Side-chain replacements in a nanobody against a Klebsiella Asl1-like protein

The binder covered a mostly helical surface on an Asl1-like glycosyl hydrolase catalytic domain-containing protein from Klebsiella quasipneumoniae. There, glutamates, lysines and arginines lay among hydrophobic side chains, next to a short loop. Nothing described here was made or tested, and all structures and outcomes were computed.

Target sequence: MNYVDWVVNRYKNYNVTYEIYNEWWSKDIKGYNLDRIMMSANNYVELIKETSEKIHSISPNAKIIAGSLNPLDRRHVYWLEVMMQNGLMNYVDGISIHPYSVNDPDIDFKKIDNFQEEITKRFNNGKTVGIYITEMGYSNSRKGKINALEQEQYIAKYIRLVNSRPYIKGIWWYQLINEKNTTEYESNLGLLNSDLSEKSIMKGFISR

Starting nanobody (VHH): EVQLVESGGGLVQAGGSLRLSCVASGIISGLDDMAWYRQPPGNERDWVATITPIFIHYADSVKGRFTVSRDNAKNTLYLQMNSLEPEDTATYYCWDYFDDIWGQGTLVTVSS

The two are predicted to dock like this:
């Protein structure tokens, strides 16, 4: 039994959403190179197709998401467009994003709204494309100095903005450990192992 | 400050043609991700077309009749509209999708 078969069988009686491969874009997208972006997108869609078919052979109603992209980065948006044109939505139930930023959430959500609307209209015939925020946090800002009060205010605003948007199907806050009373970090199945990104093909998120 | 200014609207008979222009001014990173929308009288804005570095997509209602193009040297986006129908009557807007900047609109009236 291969790894995907084992995990899916183990959790087939749970309401699990599977995210296929964390941050695939990081393998090949360096600078602004359209050929590398297209190559990365095409290879990922092929992996998603094969993995989604395997998951559904065991758990026909499992939800599958993919992407882990930053919609605030033009290269990542372009990368997703190639996948969407190649039929990504035939294999997934939604798009996952990691929209790390140092900006006020109001600025970011304007861009996220535009991103979601454009992919819905252009690639999904107007049928709403669901968005899953599978990682987000402020502690990874390298040069930005967001003080503790600003961080608390931004987190609270972020959650309100998420809750007001039906197209956002979930949020998993990466820095919950440091801010225990602001956002619950939902445990995932943790399909990563010590050999990491080259062998990490799936995450699972259990809904309650 | 980036501004988008549409022009080229007017009155035209059914079956006619118009070419709309959208001129960008100010500090711009380019016209890479641009769209055309239209708002018929008394209705919500409808998507018309989007152009990106890789793709051009059209709404089904205009496909084959409308063509989007751009001239980056002039910072100008174009919408060529052929075989116009009364249902194409609307205020037409250009949109910088990524920076979320809208133009003021230009009115197109198609008479029967």
């Amino acid at each position: 039994m291969n790894y995907v078969d084992w995990v899916v069988n183990r959790y087939k009686n749970y309401n699990v959403t599977y995210e296929i491969y964390n941050e695939w874009w990081s393998k090949d997208i360096k600078g602004y190179n359209l050929d590398r972006i297209m190559m990365s997108a095409n290879n990922y869609v092929e992996l998603i197709k094969e993995t989604s078919e395997k998951i559904h052979s065991i758990s026909p109603n499992a939800k599958i998401i993919a992407g882990s992209l930053n919609p605030l980065d033009r290269r990542h948006v372009y990368w997703l467009e190639v996948m969407m044109q190649n039929g990504l939505m035939n294999y997934v139930d939604g798009i996952s994003i990691h929209p790390y930023s140092v900006n006020d959430p109001d600025i970011d959500f304007k861009k996220i709204d535009n991103f979601q609307e454009e992919i819905t209209k252009r690639f999904n015939n107007g049928k709403t494309v669901g968005i899953y925020i599978t990682e987000m946090g402020y502690s990874n800002s390298r040069k930005g100095k967001i003080n503790a009060l600003e961080q608390e205010q931004y987190i609270a605003k972020y959650i309100r903005l998420v809750n007001s948007r039906p197209y956002i199907k979930g949020i998993w806050w990466y820095q919950l450990i440091n801010e225990k009373n602001t956002t619950e970090y939902e445990s995932n199945l943790g399909l990563l192992n010590s050999d990491l990104s080259e062998k990490s093909i799936m995450k699972g998120f259990i809904s309650r | 400050e980036v501004q988008l200014v549409e022009s080229g609207g007017g009155l035209v008979q059914a079956g006619g043609s118009l070419r709309l222009s959208c001129v960008a001014s100010g500090i711009i990173s380019g016209l890479d991700d641009m769209a055309w929308y239209r708002q018929p009288p008394g209705n919500e804005r409808d998507w018309v077309a989007t152009i990106t570095p890789i793709f051009i997509h059209y709404a089904d209602s205009v496909k084959g009749r409308f063509t989007v193009s751009r001239d980056n040297a002039k910072n100008t986006l174009y919408l060529q509209m052929n075989s116009l129908e009364p249902e194409d009557t609307a205020t037409y807007y250009c949109w910088d999708y990524f920076d979320d900047i809208w133009g003021q609109g230009t009115l197109v009236t198609v008479s029967s």

Residues are numbered sequentially along each chain, not by an antibody scheme. Each variant carried one replacement in the template, the best design so far.

1. D99E lengthened an acidic side chain in the binder's CDR3 loop that had no lasting contact with the target. It seemed from the prediction that D99E left affinity where it was. E99 also found no steady partner, which probably explained the indifference despite some shifted contacts elsewhere. The template kept D99.

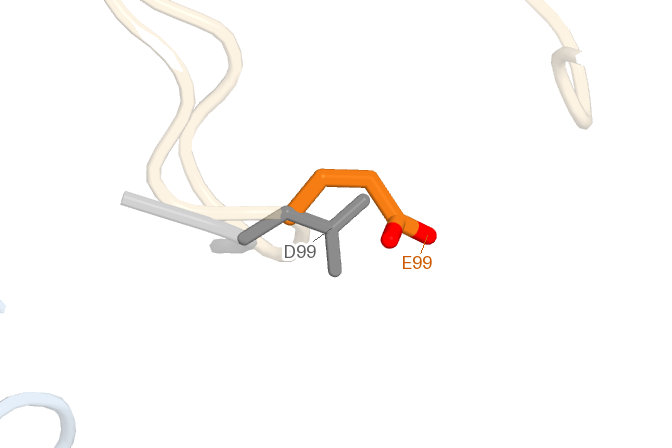
D99E, with the old side chain gray and the new one orange; target residues, blue in close-ups, are too distant to be drawn. Throughout, dashed lines are the polar contacts of just the one model drawn; the text goes by what most predictions agree on, which may be fewer bonds.

2. S29Q put a longer polar residue in CDR1, where serine had only grazed the target's R74. The replacement was predicted to be neutral for binding. Glutamine made no stable contact, suggesting that its extra reach was of little use at this edge of the interface. S29 stayed.

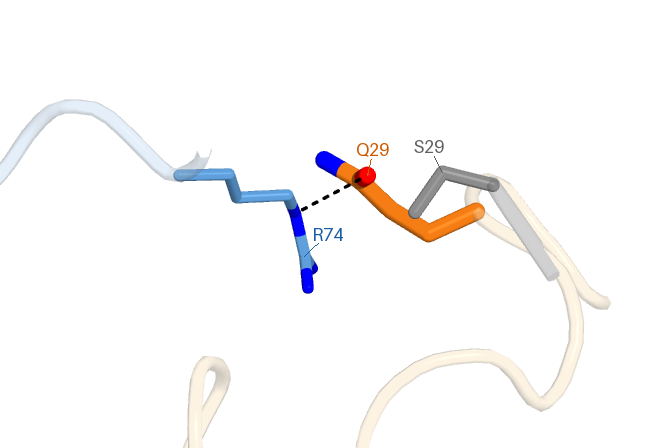
S29Q beside the target's R74.

3. W95S exchanged a bulky CDR3 tryptophan, which rested against the target's N114, for a small serine. Judged against the template, the variant's predicted hold was firmer. S95 had no steady contact, but the binder's framework engaged differently: Y37 packed against target E117 and hydrogen-bonded to E118 instead of K121, while binder R45 formed a salt bridge with E117. Binder T52 lost its hydrogen bond to target E81. Removing the large ring may have let the framework settle against the acidic helix face. This variant became the template.

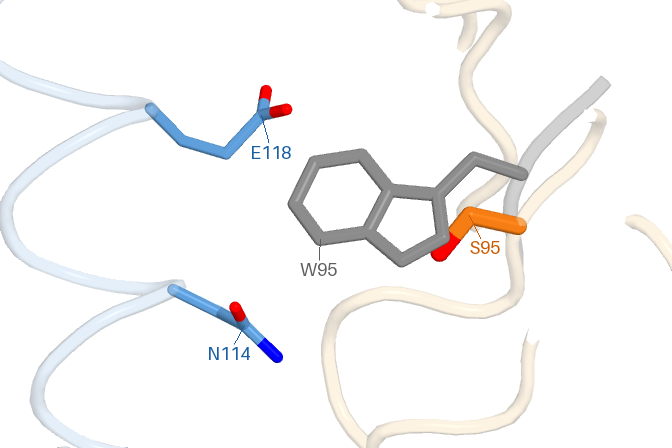
W95S with the target's N114 and E118.

4. F55L removed an aromatic ring from CDR2 that lay against the target's E81, V82, Q85 and F123. With this replacement, affinity was expected to decrease sharply. The variant could not be placed reliably on the target, so its contacts were unknown. Leucine is also hydrophobic, but probably could not span the patch as the broad, flat ring had. F55 was retained.

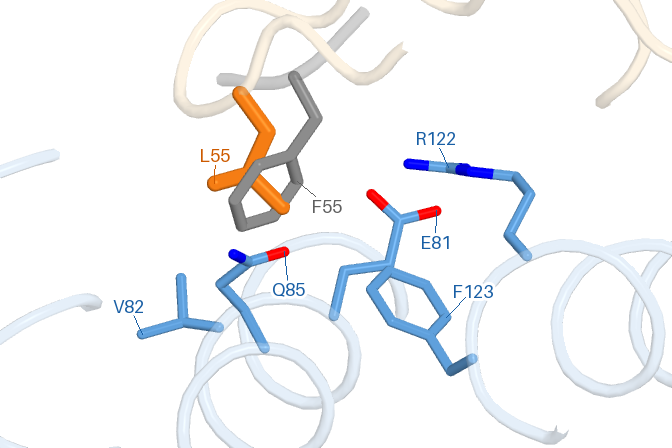
F55L among the target's E81, V82, Q85 and F123.

5. Y97F took the hydroxyl off a CDR3 tyrosine that packed against the target's N114 and E118 and hydrogen-bonded to N114 through its backbone. Carrying Y97F, the binder was predicted to attach much less firmly. No dependable binding arrangement emerged. The hydroxyl may have suited the charged surroundings, but it had no identified hydrogen bond, so the contacts did not explain the loss. The template kept Y97.

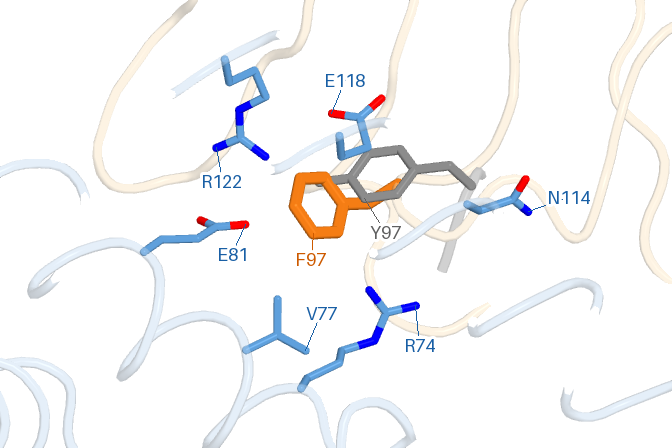
Y97F laid onto the template's pose, near the target's E81, N114 and E118.

6. Y97P replaced the same tyrosine, lying against target N114 and E118, with proline, which restricts the backbone. If this replacement was made, the prediction ran, the binder would bind far worse. P97 preserved the backbone bond and the E118 contact, and binder D100 gained a salt bridge with target K110. However, binder Y37 and R45 let go of target E117, and binder T50 lost its hydrogen bond to E118. Losing the tyrosine side chain, perhaps along with loop flexibility, appeared to disturb the wider interface. The variant was set aside.

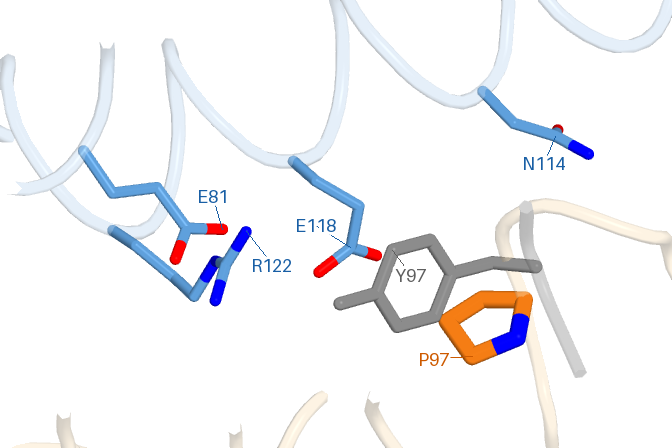
Y97P with the target's E81, N114, E118 and R122.

7. Y97S offered a hydroxyl on a much shorter side chain where tyrosine had met target N114 and E118. In the model, Y97S seemed to leave affinity far lower. The complex was too uncertain for contacts to be read. Taken with Y97F, this suggested that neither a ring nor a hydroxyl was enough alone. Y97 remained.

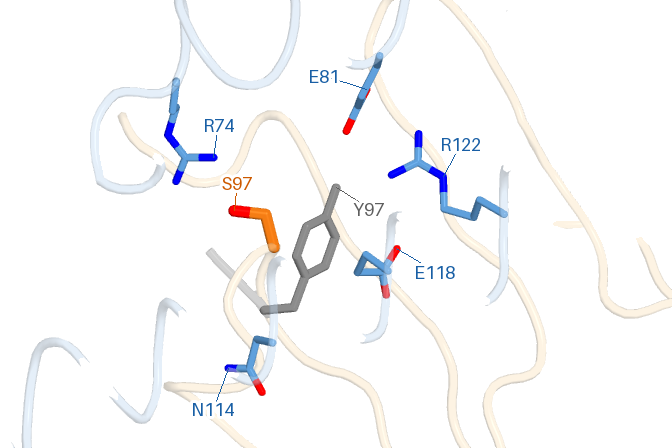
Y97S overlaid on the template's pose, with the target's R74, N114 and E118.

8. D100E added one methylene to a CDR3 aspartate that touched the target's K110 and hydrogen-bonded to N114. The replacement was computed to be strongly unfavorable for binding. No trustworthy placement was found. Since the charge was unchanged, the likely problem was length, which could have carried the carboxylate past its partner. D100 was kept.

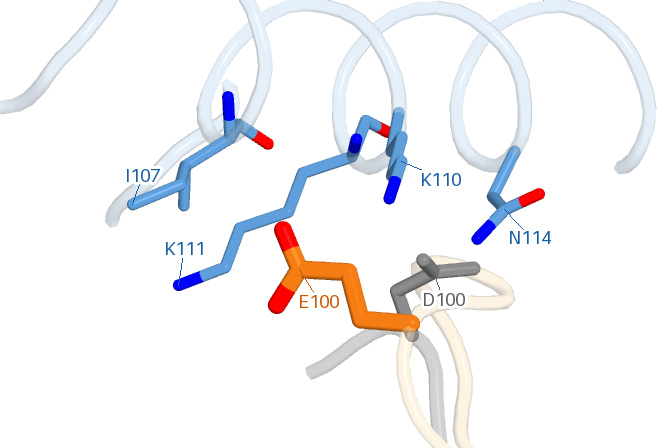
D100E laid onto the template's pose, beside the target's K110, K111 and N114.

9. F98L substituted leucine for a CDR3 phenylalanine that leaned on the target's L72, D73 and R74. Compared with the template, the variant's modelled hold was neither firmer nor looser. L98 packed against target R74 and V77, so the new contact may have offset those lost with the loop. An aromatic ring appeared dispensable here, although the template retained F98.

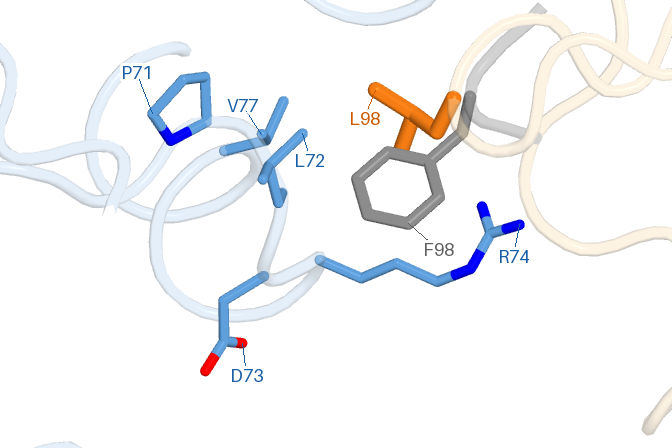
F98L with the target's L72, D73, R74 and V77.

10. I54L moved the branch point of a hydrophobic CDR2 side chain that sat against the target's L34 and Y78. With I54L, affinity was predicted to increase. Leucine touched the same two residues. Elsewhere, binder T52 regained its hydrogen bond to target E81 and binder F98 reached target V77, while binder F55 lost contact with target F123. The altered shape may have let neighboring residues seat themselves better. L54 joined S95 in the template.

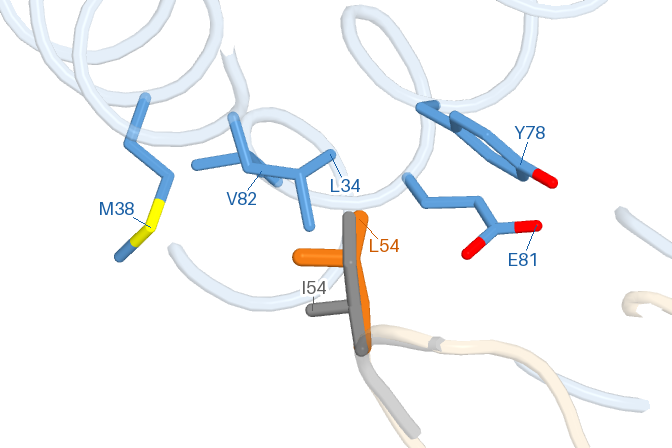
I54L near the target's L34, M38, Y78 and V82.

11. T50Y introduced a large aromatic residue into CDR2, where threonine hydrogen-bonded to the target's E118 and packed against E118 and R122. Carrying T50Y, the binder was expected to attach far less firmly. Its position on the target was unresolved. Tyrosine probably needed more room than was available and could not put its hydroxyl where threonine's had been. T50 stayed.

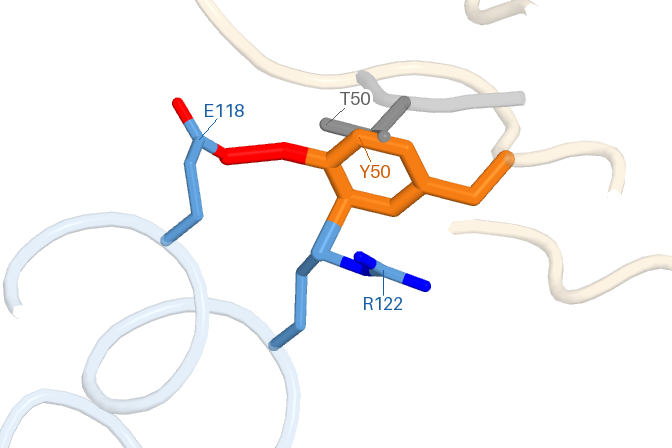
T50Y with the target's E118 and R122.

12. D32E extended a CDR1 aspartate that just brushed the target's Y78. With this replacement made, the binder was predicted to bind about equally well. E32 lightly touched the target's Y32 and Y78, contacts that were presumably too marginal to matter. The template was unchanged.

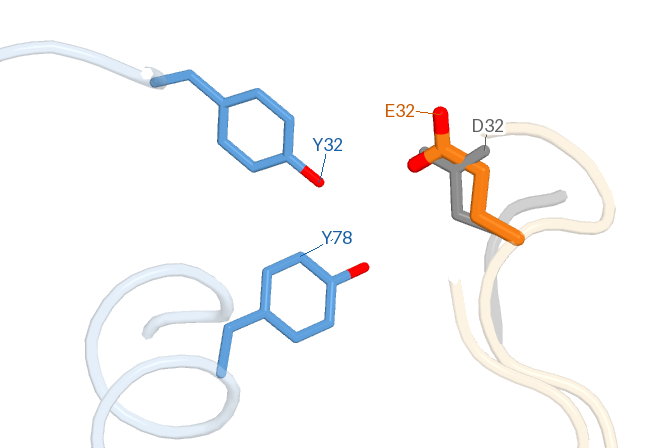
The binder's D32E beside the target's Y32 and Y78.

13. T50I kept threonine's branching but removed the hydroxyl from the residue that bonded to target E118 and touched R122. The computation suggested that T50I left affinity much lower. It gave no reliable picture of the complex. Together with T50Y, this pointed to a need for a small polar side chain beside these charged residues. The variant was dropped.

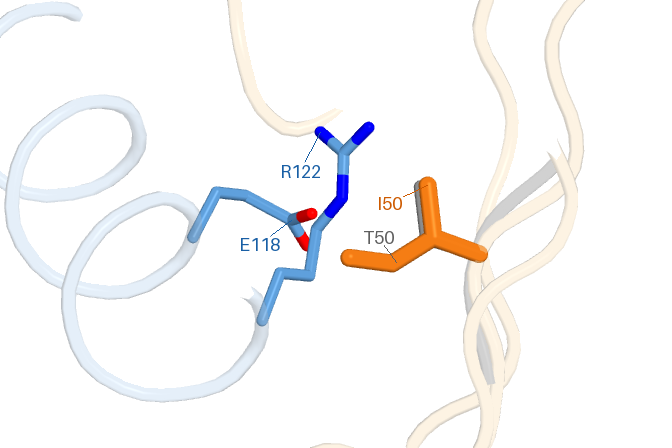
T50I superimposed on the template's pose, with the target's E118 and R122.

14. T52I made the same exchange at another CDR2 threonine, which hydrogen-bonded to the target's E81. It was predicted to be highly unfavorable for binding. The variant had no convincing docked position. The hydrogen bond alone was an unlikely explanation, since W95S had lost it and still improved the prediction. More plausibly, a larger nonpolar group fitted poorly beside the carboxylate. T52 was retained.

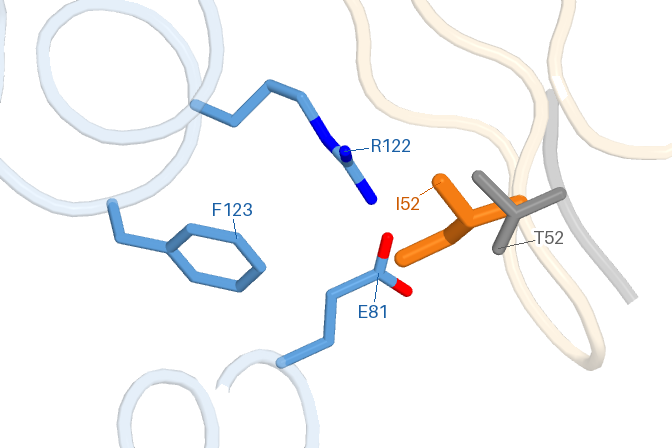
T52I laid onto the template's pose, near the target's E81, R122 and F123.

15. H57N put an amide in place of a CDR2 histidine that hydrogen-bonded to the target's Q85 and R122 and packed against R122 and F123. Judged against the template, the variant's computed hold was far looser. N57 preserved the hydrogen bonds but not the packing. Binder F55, Y97 and F98 gained contacts, whereas binder D33, Y37 and T50 lost interactions with target Y78, E117 and E118, respectively. The ring's packing therefore seemed to help position the whole interface. The template kept H57.

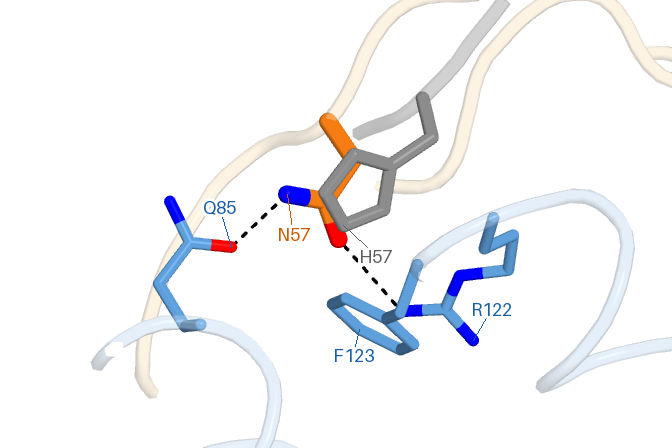
H57N with the target's Q85, R122 and F123.

16. Y97R placed a positive charge where tyrosine rested on target E118 and bonded through its backbone to N114. In the event of Y97R, affinity was expected to fall steeply. R97 kept both contacts and formed salt bridges with target E81 and E118, but also came close to the target's positive R122. Binder Y37 and T50 lost packing, and binder T52 lost its bond to E81. Repulsion and the loss of tyrosine's fit probably outweighed the new salt bridges. Y97 stayed.

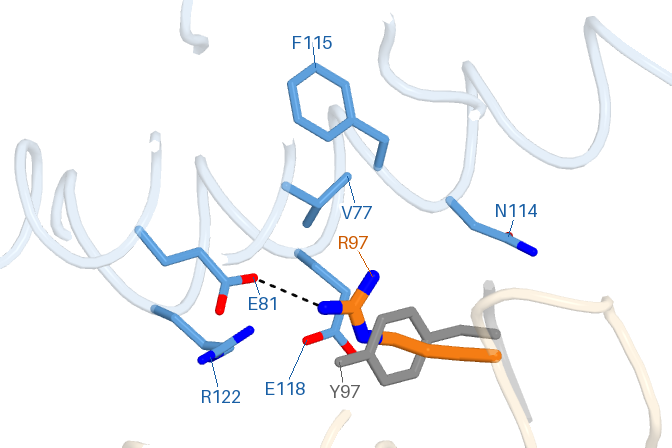
Y97R among the target's E81, N114, E118 and R122.

The best design carried W95S and I54L. It was predicted to bind far better than the starting nanobody, with a confidently modelled interface.

Final sequence: EVQLVESGGGLVQAGGSLRLSCVASGIISGLDDMAWYRQPPGNERDWVATITPLFIHYADSVKGRFTVSRDNAKNTLYLQMNSLEPEDTATYYCSDYFDDIWGQGTLVTVSS

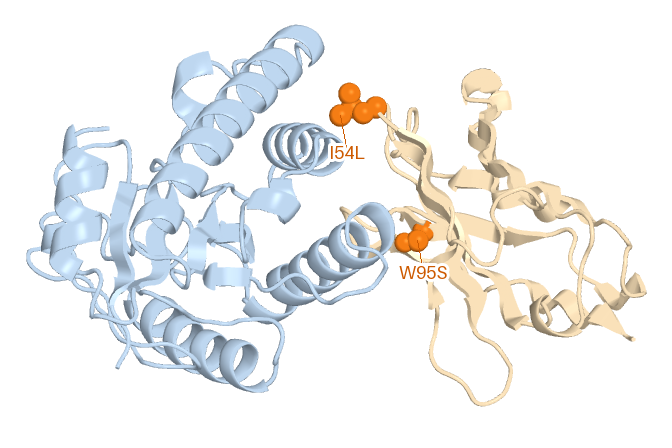
The final complex, with the target pale blue, the binder pale orange and the replaced side chains S95 and L54 as orange spheres.

Against this target, the predictions favored close fit in the binder's CDR2 and CDR3. In CDR2, that meant small polar threonines at 50 and 52 facing target E118 and E81, leucine at 54 against target L34 and Y78, an aromatic ring at 55, and a histidine at 57 that both packed and hydrogen-bonded. In CDR3, they favored serine over tryptophan at 95, an intact tyrosine at 97 and a short aspartate at 100 by target N114. Binder D33 and D99 paired with target R74 in the final model, while framework Y37, D46 and W47 covered the target helix from E117 to R122.

Binder positions 29, 32, 98 and 99 tolerated the replacements tried, without predicted gain. The predictions argued against adding bulk at 50 or 52, removing the rings at 55 or 57, lengthening the acid at 100, and giving up Y97, even in return for salt bridges.